Client: Which surface of the target does this nanobody cover?

Consultant: A largely helical patch on a multiphosphoryl transfer protein from an unclassified Chloroflexota bacterium, possibly a single domain of it. The patch combines methionines and other nonpolar side chains with polar and charged ones. Every structure and outcome here is computed, and none rests on a binding measurement.

Client: The target sequence is MTSHDLVFRDRYGLHPRAAMRIQQTAGAFRSRVTIQSVTAGGAPVEARSMISLVSAGIRQGDTIRLAAEGEDEAAAVAALRALIEQGVCHP

The starting nanobody is EVQLVESGGGLVQAGGSLRLSCAASGSFGEIGFMGWYRQAPGKQRVVVASINSGGITEYSNSVKGRFTISRDNAKNTVYLQMNSLKPEDTAVYYCWLLDYDYDEYWGQGTQVTVSS

Modelled complex:
């Protein structure tokens, strides 16, 4: 398992368009990827699940934890980190 | 130019069933997701069910096991079969479409009222 904490950067939070970008990026990897709000303290949610992402309550400025487990886990975390650091849809 | 037209809402007794339909028309990109949100009086609009371009379905925990989403690709139409309805399911149900150009579209909403 590889994990990385970072600040979520999208002016409107984890809305459906941001969720689709995250879901598509995570879907390119074989590893199981989760996102967790460290700020809110909720359970990790599956990054490939559109419903889980939009229901997670993640907002601009929250600290989130990306985690991946699988043969390409490091690449998966790196790709999602890069996407989120630049602001998913609304930097 | 993009229209989502919902139908099938109405009044039903608790334990009953309804089937919602939503037909998408107009100039939108390749469909990534279609689905249903609902908004109960005084509450925020929340997701109920989604279906992606590959036919993978997902449901909120509150409706899992009672609702079934399906899609007719030839008609760009999504359906929500709602069984074992409860008064708590009373809401305006909105059809929703997100295409791969990241454009998001919403229907006008259809009222579902479940009486006890």
């Amino acid at each position: 398992m590889t994990s990385h904490d970072l600040v979520f950067r999208d002016r409107y939070g984890l809305h459906p368009r941001a969720a689709m970008r995250i879901q598509q990026t995570a879907g390119a990897f074989r590893s199981r990827v989760t996102i967790q709000s460290v700020t809110a303290g909720g359970a990790p949610v599956e990054a490939r699940s559109m419903i889980s992402l939009v229901s997670a309550g993640i907002r601009q400025g929250d600290t989130i934890r990306l985690a991946a487990e699988g043969e390409d886990e490091a690449a998966a975390v790196a790709a999602l980190r890069a996407l989120i650091e630049q602001g998913v849809c609304h930097p | 130019e993009v229209q989502l037209v919902e139908s099938g809402g109405g009044l039903v007794q608790a334990g009953g069933s309804l089937r919602l339909s939503c037909a998408a028309s107009g100039s939108f990109g390749e469909i990534g997701f279609m689905g249903w949100y609902r908004q109960a009086p005084g509450k925020q609009r929340v997701v109920v069910a989604s279906i992606n371009s590959g036919g993978i379905t997902e449901y909120s925990n509150s409706v899992k096991g009672r609702f079934t989403i399906s899609r007719d690709n030839a008609k760009n139409t999504v359906y929500l079969q709602m069984n074992s309805l409860k008064p708590e399911d009373t809401a305006v149900y909105y059809c929703w479409l997100l295409d791969y150009d990241y454009d998001e579209y919403w229907g006008q909403g259809t009222q579902v009222t479940v009486s006890s």

Consultant: Numbering runs sequentially along each chain, with no antibody scheme. Each round is compared with the working design, the best so far, and replacements are always in the binder.

Client: The first round combines Phe33Val, Ser50Tyr and Glu58Arg.

Consultant: Phe33 in CDR1 rests against the target's Met20 and Met50. In CDR2, Ser50 touches target Ile51, as does Glu58, which also hydrogen-bonds to Ser49 and the Met50 backbone. Predicted affinity is far lower. No reliable binding mode emerges, and the blame cannot be divided among the three.

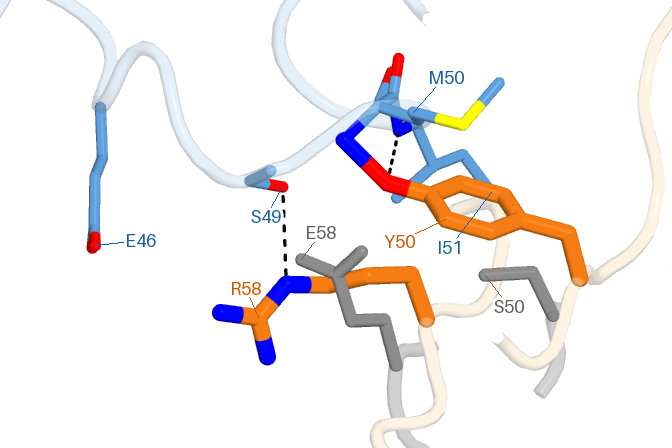
Glu58Arg and Ser50Tyr near target Ser49, Met50 and Ile51, with old side chains gray, new ones orange and target residues blue. In every panel, a dashed line is a polar contact in that particular model; the description keeps to bonds found in a majority of the models.

Client: What about Gly32Ser, Glu58Ile and Leu98Phe?

Consultant: Gly32 in CDR1 has no steady contact, Glu58 makes those hydrogen bonds, and Leu98 in CDR3 lies against target Pro16, Arg17 and Met20. The set is expected to reduce affinity. The pose is uncertain; isoleucine cannot supply glutamate's hydrogen bonds, but the other replacements may contribute.

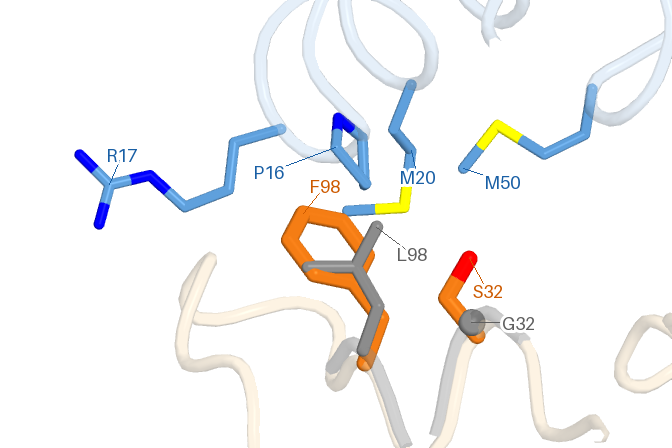
Leu98Phe and Gly32Ser laid onto the earlier pose, near target Pro16, Arg17, Met20 and Met50.

Client: And Glu58Phe alone?

Consultant: This replaces the hydrogen-bonding partner of target Ser49 and the Met50 backbone. It is predicted to be strongly deleterious, leaving no dependable pose. A phenyl ring probably cannot satisfy the polar groups that the carboxylate does.

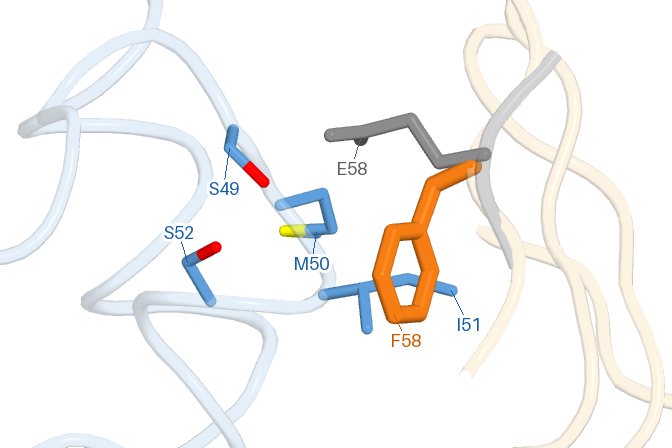
Glu58Phe laid onto the earlier pose, beside target Ser49, Met50 and Ile51.

Client: What does Tyr59Pro do?

Consultant: Tyr59 in CDR2 only grazes target Ile51. Predicted affinity is lower, and the binder's placement is unclear. So faint a contact explains little; proline may distort the backbone next to Glu58.

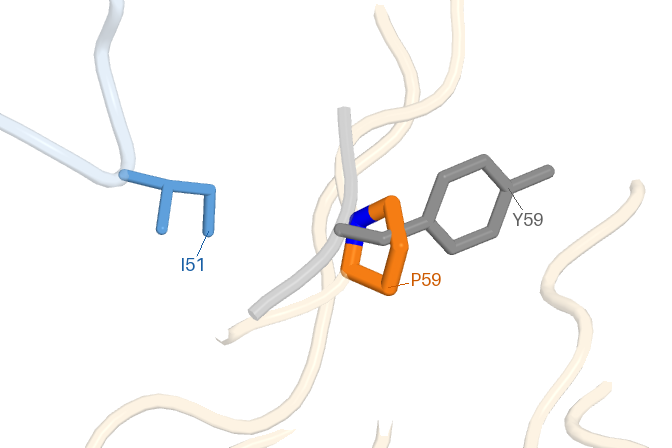
Tyr59Pro near target Ile51.

Client: Next come Phe33Tyr, Tyr59Arg and Tyr102Gln.

Consultant: Phe33 covers the two target methionines, and Tyr59 brushes Ile51. Tyr102 in CDR3 leans on target Met20 and Arg21 and hydrogen-bonds to Gln24. Together they are expected to reduce affinity sharply. With no trustworthy pose and two contacts to Met20 altered, the cause remains open.

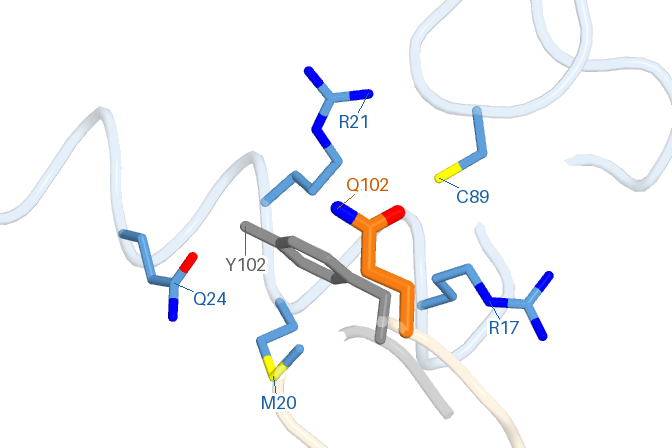
Tyr102Gln near target Arg17, Met20, Arg21 and Gln24.

Client: How does Leu98Met fare?

Consultant: Leu98 nestles among target Pro16, Arg17 and Met20. The replacement is predicted to be deleterious, and no clear pose forms. Both side chains are nonpolar, so leucine's branched, less flexible shape may be what matters.

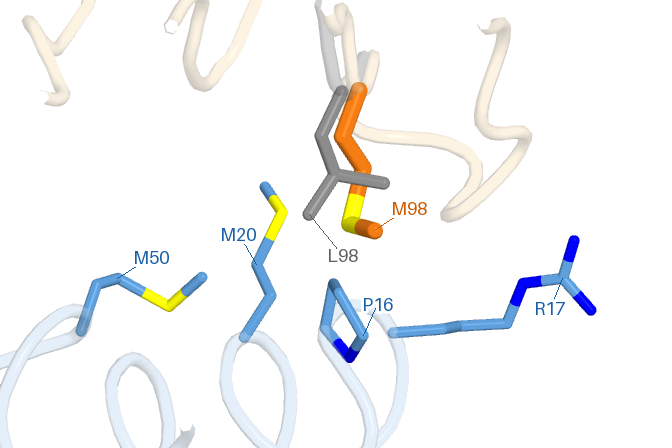
Leu98Met among target Pro16, Arg17 and Met20.

Client: What about Ser50Tyr by itself?

Consultant: The binder's Ser50 touches only target Ile51. Predicted affinity is higher, and this becomes the working design. Tyrosine reaches target Met50, Ile51 and Val54, probably covering nonpolar surface that serine leaves open. The binder's Glu58 also settles against Met50, while its Trp96 loses that contact. The first round's loss therefore seems to come from the accompanying replacements.

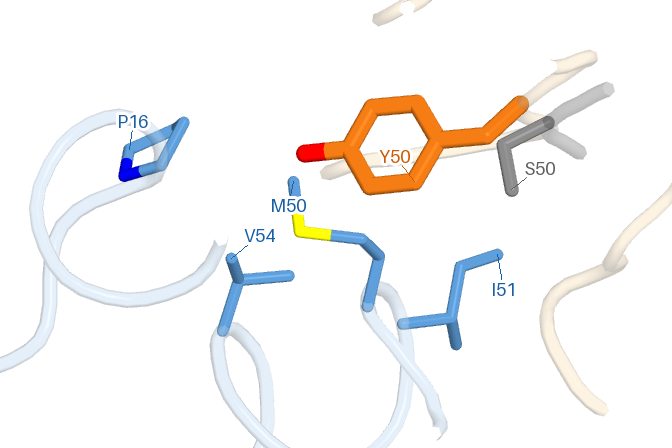
Ser50Tyr beside target Met50, Ile51 and Val54.

Client: Now Tyr102Trp.

Consultant: Tyr102 spans target Met20, Arg21 and Gln24. Tryptophan is expected to reduce affinity greatly. There is no credible pose to inspect, but the larger double ring may not fit along this helix.

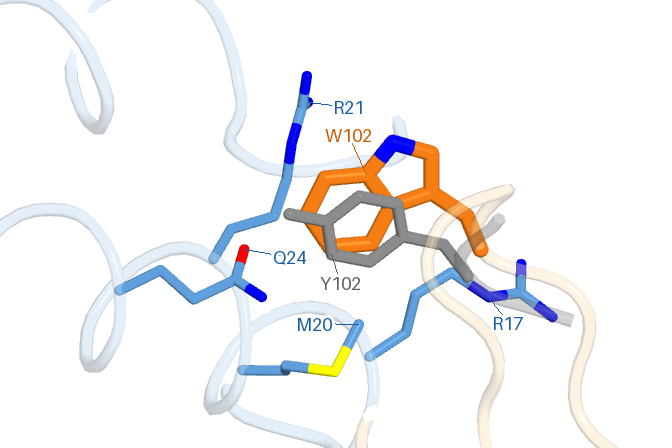
Tyr102Trp near target Met20, Arg21 and Gln24.

Client: And Gly32His, Tyr50Arg and Tyr59Gln together?

Consultant: Gly32 now skims target Met20, Tyr50 covers Met50, Ile51 and Val54, and Tyr59 grazes Ile51. Predicted affinity is much lower, with the pose unresolved. A charge on that nonpolar patch is a plausible cause, though it is not isolated.

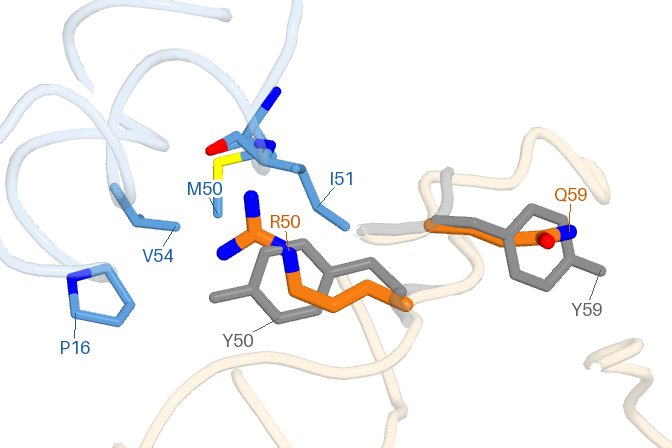
Tyr50Arg and Tyr59Gln laid onto the earlier pose, near target Met50, Ile51 and Val54.

Client: What happens with Tyr102Asp?

Consultant: The ring being replaced meets target Met20 and Arg21, and its hydroxyl bonds to Gln24. The change is predicted to be deleterious. Aspartate contacts target Arg17 instead, with a backbone hydrogen bond, which apparently does not repay the lost packing.

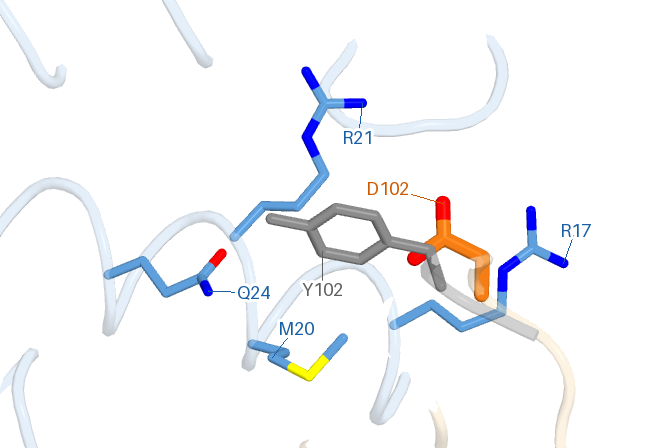
Tyr102Asp near target Arg17, Met20, Arg21 and Gln24.

Client: And Phe33Leu?

Consultant: Phe33 bridges target Met20 and Met50. Predicted affinity is far lower with leucine, and the binder finds no convincing position. Methionines pair well with aromatic faces, so a smaller aliphatic group may be unable to serve both.

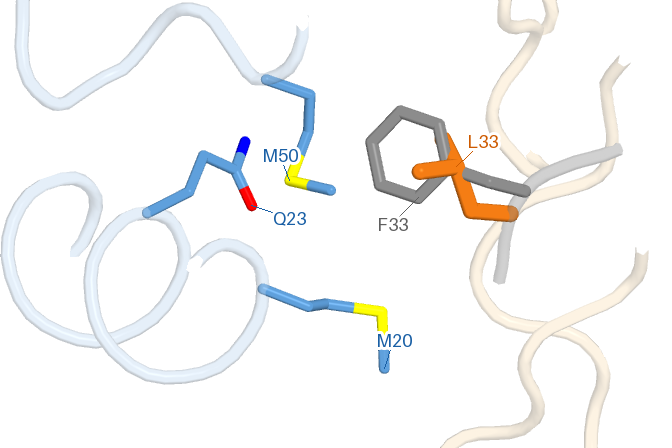
Phe33Leu near target Met20, Gln23 and Met50.

Client: What about Tyr59Asp?

Consultant: Tyr59 has just its glancing contact with target Ile51. The replacement is predicted to be neutral, so the working design stays. Aspartate grazes Ile51 too, suggesting that this side chain matters little and that proline's problem lies in the backbone.

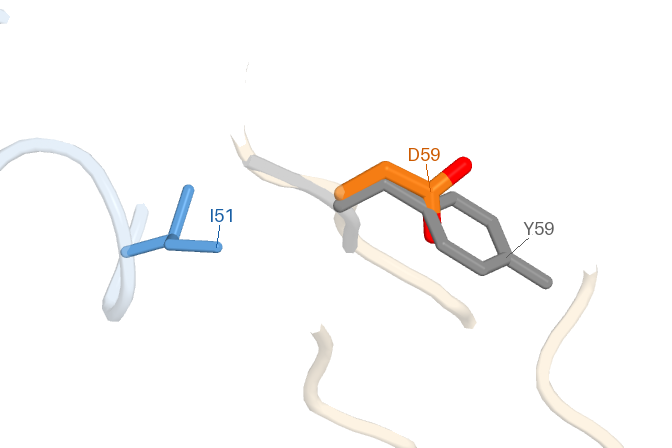
Tyr59Asp near target Ile51.

Client: Then Tyr100His?

Consultant: Tyr100 in CDR3 lies against target Met20 and Gln24. Predicted affinity is about the same, and the replacement is not kept. Histidine trades that packing for a hydrogen bond to Gln24, perhaps an even exchange.

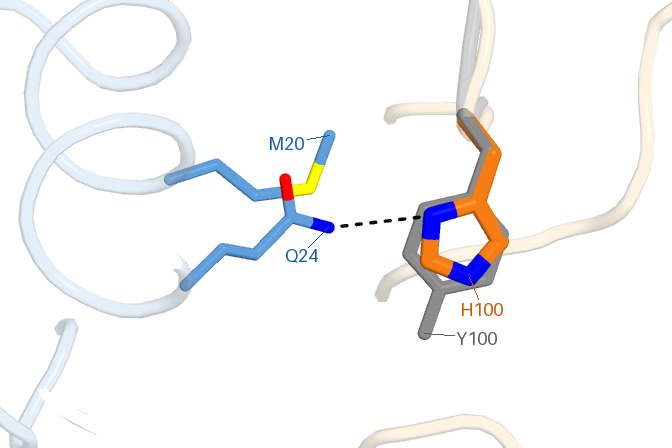
Tyr100His near target Met20 and Gln24.

Client: How about Glu58Thr?

Consultant: In the working design, Glu58 lies along target Ser49, Met50 and Ile51, hydrogen-bonding to the serine and to the backbone of the other two. Threonine is expected to reduce affinity severely, and no reliable pose remains. Although polar, it probably lacks the reach and the paired acceptor oxygens that this site favors.

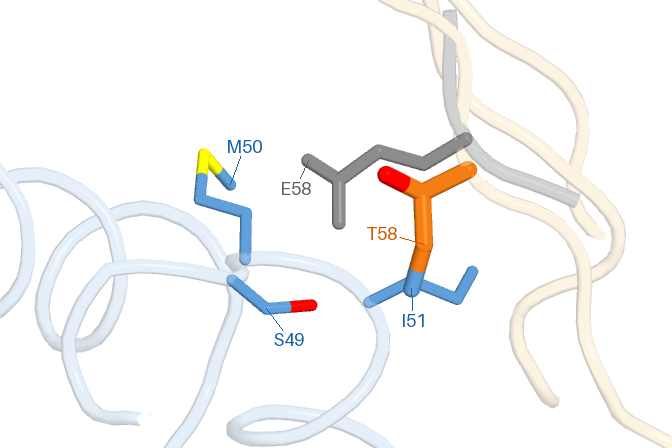
Glu58Thr beside target Ser49, Met50 and Ile51.

Client: The next round has Trp96Asp, Asp99Met and Tyr100Asn.

Consultant: All are in CDR3. Trp96 rests on target Pro16, Asp99 skims Met20, and Tyr100 meets Met20 and Gln24. The combination is expected to enhance affinity and becomes the working design. Each new side chain only brushes its predecessor's partners. The binder's Phe33 gains target Gln23, while its Tyr50 loses Ile51 and Val54. These contacts do not explain the gain, and no single replacement can take the credit.

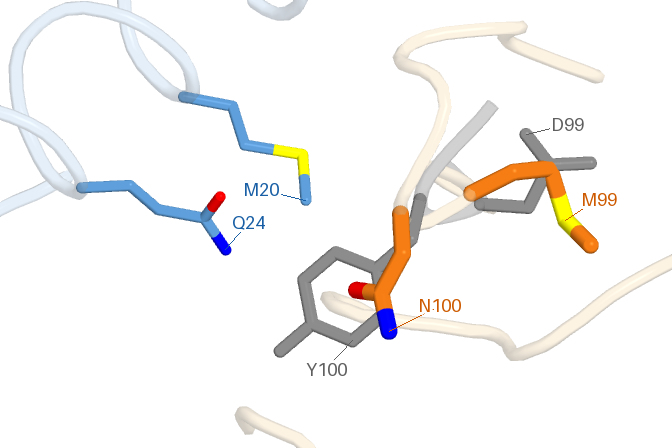
Tyr100Asn and Asp99Met near target Met20 and Gln24.

Client: What does Asp96Phe do from there?

Consultant: Asp96 makes only faint contact with target Pro16. Phenylalanine is predicted to be strongly deleterious. It sits against Pro16, and the binder's Tyr50 and Tyr102 pick up target Ile51 and Arg17, respectively. However, Phe33 loses target Gln23 and Glu104 loses Pro16. A ring may shift the binder unfavorably in this remodelled loop, although the earlier loop accommodates tryptophan.

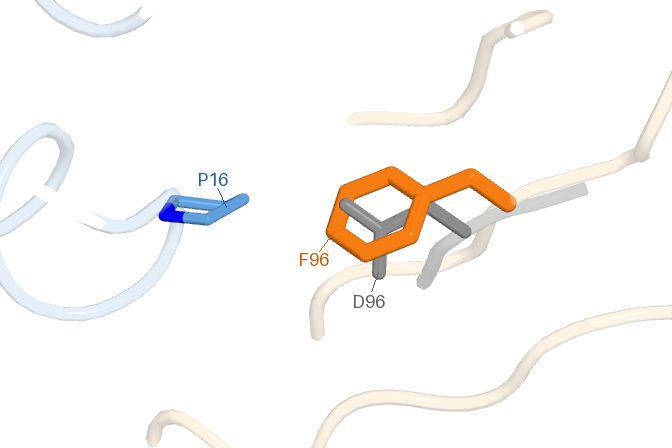
Asp96Phe beside target Pro16.

Client: And Gly32Asp, Tyr50Phe and Tyr102Thr?

Consultant: Gly32 grazes target Met20, and Tyr50 rests on Met50. Tyr102 meets Met20, Arg21 and Gln24, and has a backbone hydrogen bond with Arg17. Predicted affinity is much lower. Asp32 now presses on Met20 and Phe50 adds Ile51, but Thr102 keeps only the backbone bond. The binder's Leu98 and Glu104 both lose target Arg17. Losing the ring at 102 may contribute, as it seems to with aspartate, but is not isolated here.

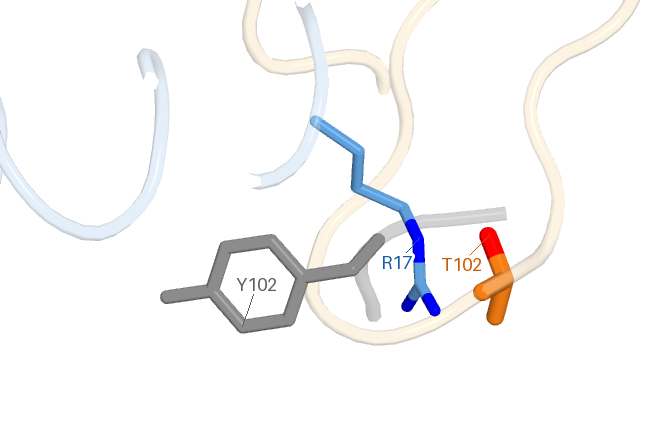
Tyr102Thr near target Arg17, with the old binder laid onto the new pose.

Client: What about Tyr102Phe?

Consultant: This removes the hydroxyl that bonds to target Gln24 from the ring lying on Met20 and Arg21. It is predicted to be neutral and is not carried forward. Phenylalanine keeps the backbone bond with Arg17 and contacts Met20, Arg21 and Gln24, so the ring probably matters more than the hydroxyl.

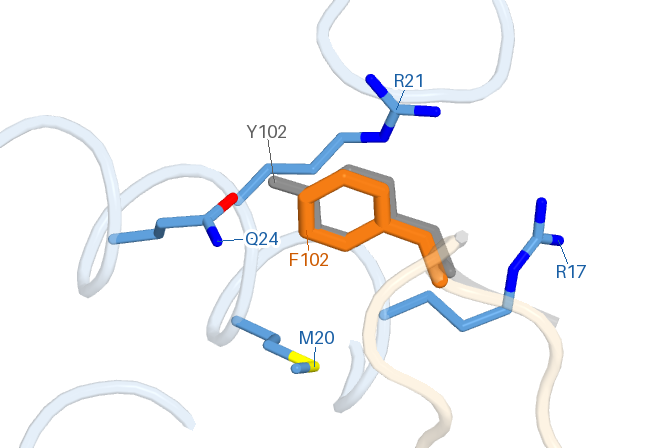
Tyr102Phe near target Arg17, Met20, Arg21 and Gln24.

Client: And Glu104Val?

Consultant: Glu104 in CDR3 lies against target Pro16 and Arg17. The replacement is expected to enhance affinity and is kept. Valine has no steady contact, but its neighbors rearrange. The binder's Asp103 forms a salt bridge with target Arg17 and a hydrogen bond to His90, and its Asn100 gains a backbone hydrogen bond with Arg17. Tyr102 gives up Met20, Arg21 and Gln24. Removing one acid may let the adjacent one pair more effectively with the arginine.

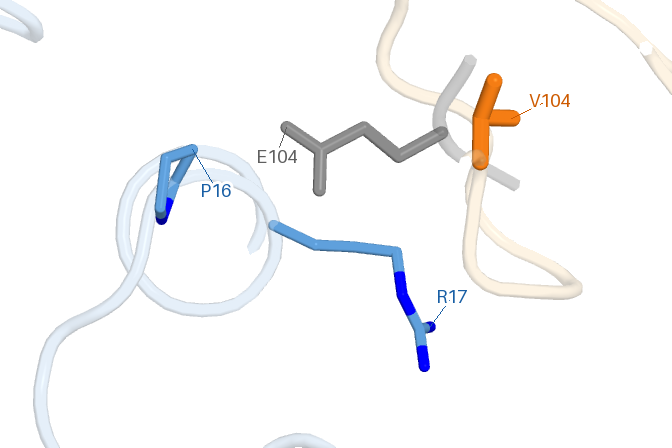
Glu104Val near target Pro16 and Arg17.

Client: Which design comes out best overall?

Consultant: The one carrying Ser50Tyr, Trp96Asp, Asp99Met, Tyr100Asn and Glu104Val. Its predicted affinity is far higher than at the start, and its interface is modelled with confidence.

Its sequence is EVQLVESGGGLVQAGGSLRLSCAASGSFGEIGFMGWYRQAPGKQRVVVAYINSGGITEYSNSVKGRFTISRDNAKNTVYLQMNSLKPEDTAVYYCDLLMNDYDVYWGQGTQVTVSS

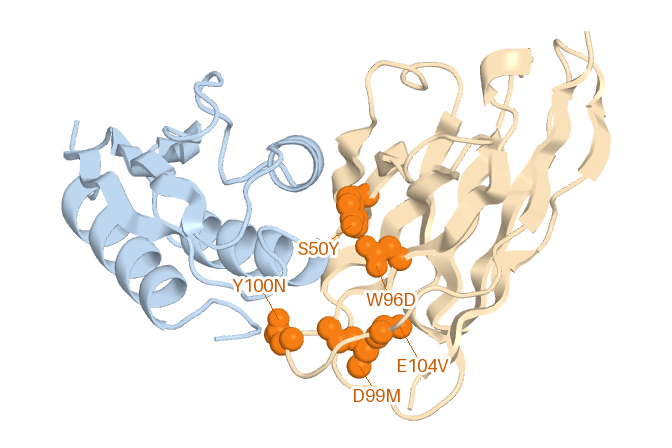
The final complex, with the target pale blue, the binder pale orange and side chains that differ from the start as orange spheres.

Client: So what does this target want from a binder?

Consultant: The predictions favor a nonpolar core with polar anchors on either side. Phe33 covers target Met20, Gln23 and Met50; Tyr50 meets Met50 and Val54; framework Val47 covers Ile51 and Val54; and the branched Leu98 fits against Pro16, Arg17 and Met20. On one side, Glu58 supplies a long carboxylate for target Ser49 and the backbone of Met50 and Ile51. On the other, Asp103 pairs with target Arg17 and His90, supported by the backbone bond between Asn100 and Arg17.

They disfavor leucine at binder position 33, phenylalanine or threonine at 58, proline at 59 and methionine at 98. In the remodelled CDR3, they prefer aspartate to phenylalanine at 96 and valine to glutamate at 104. While position 102 lies along the target helix, they favor a single aromatic ring over tryptophan or aspartate, though that packing is absent from the final design.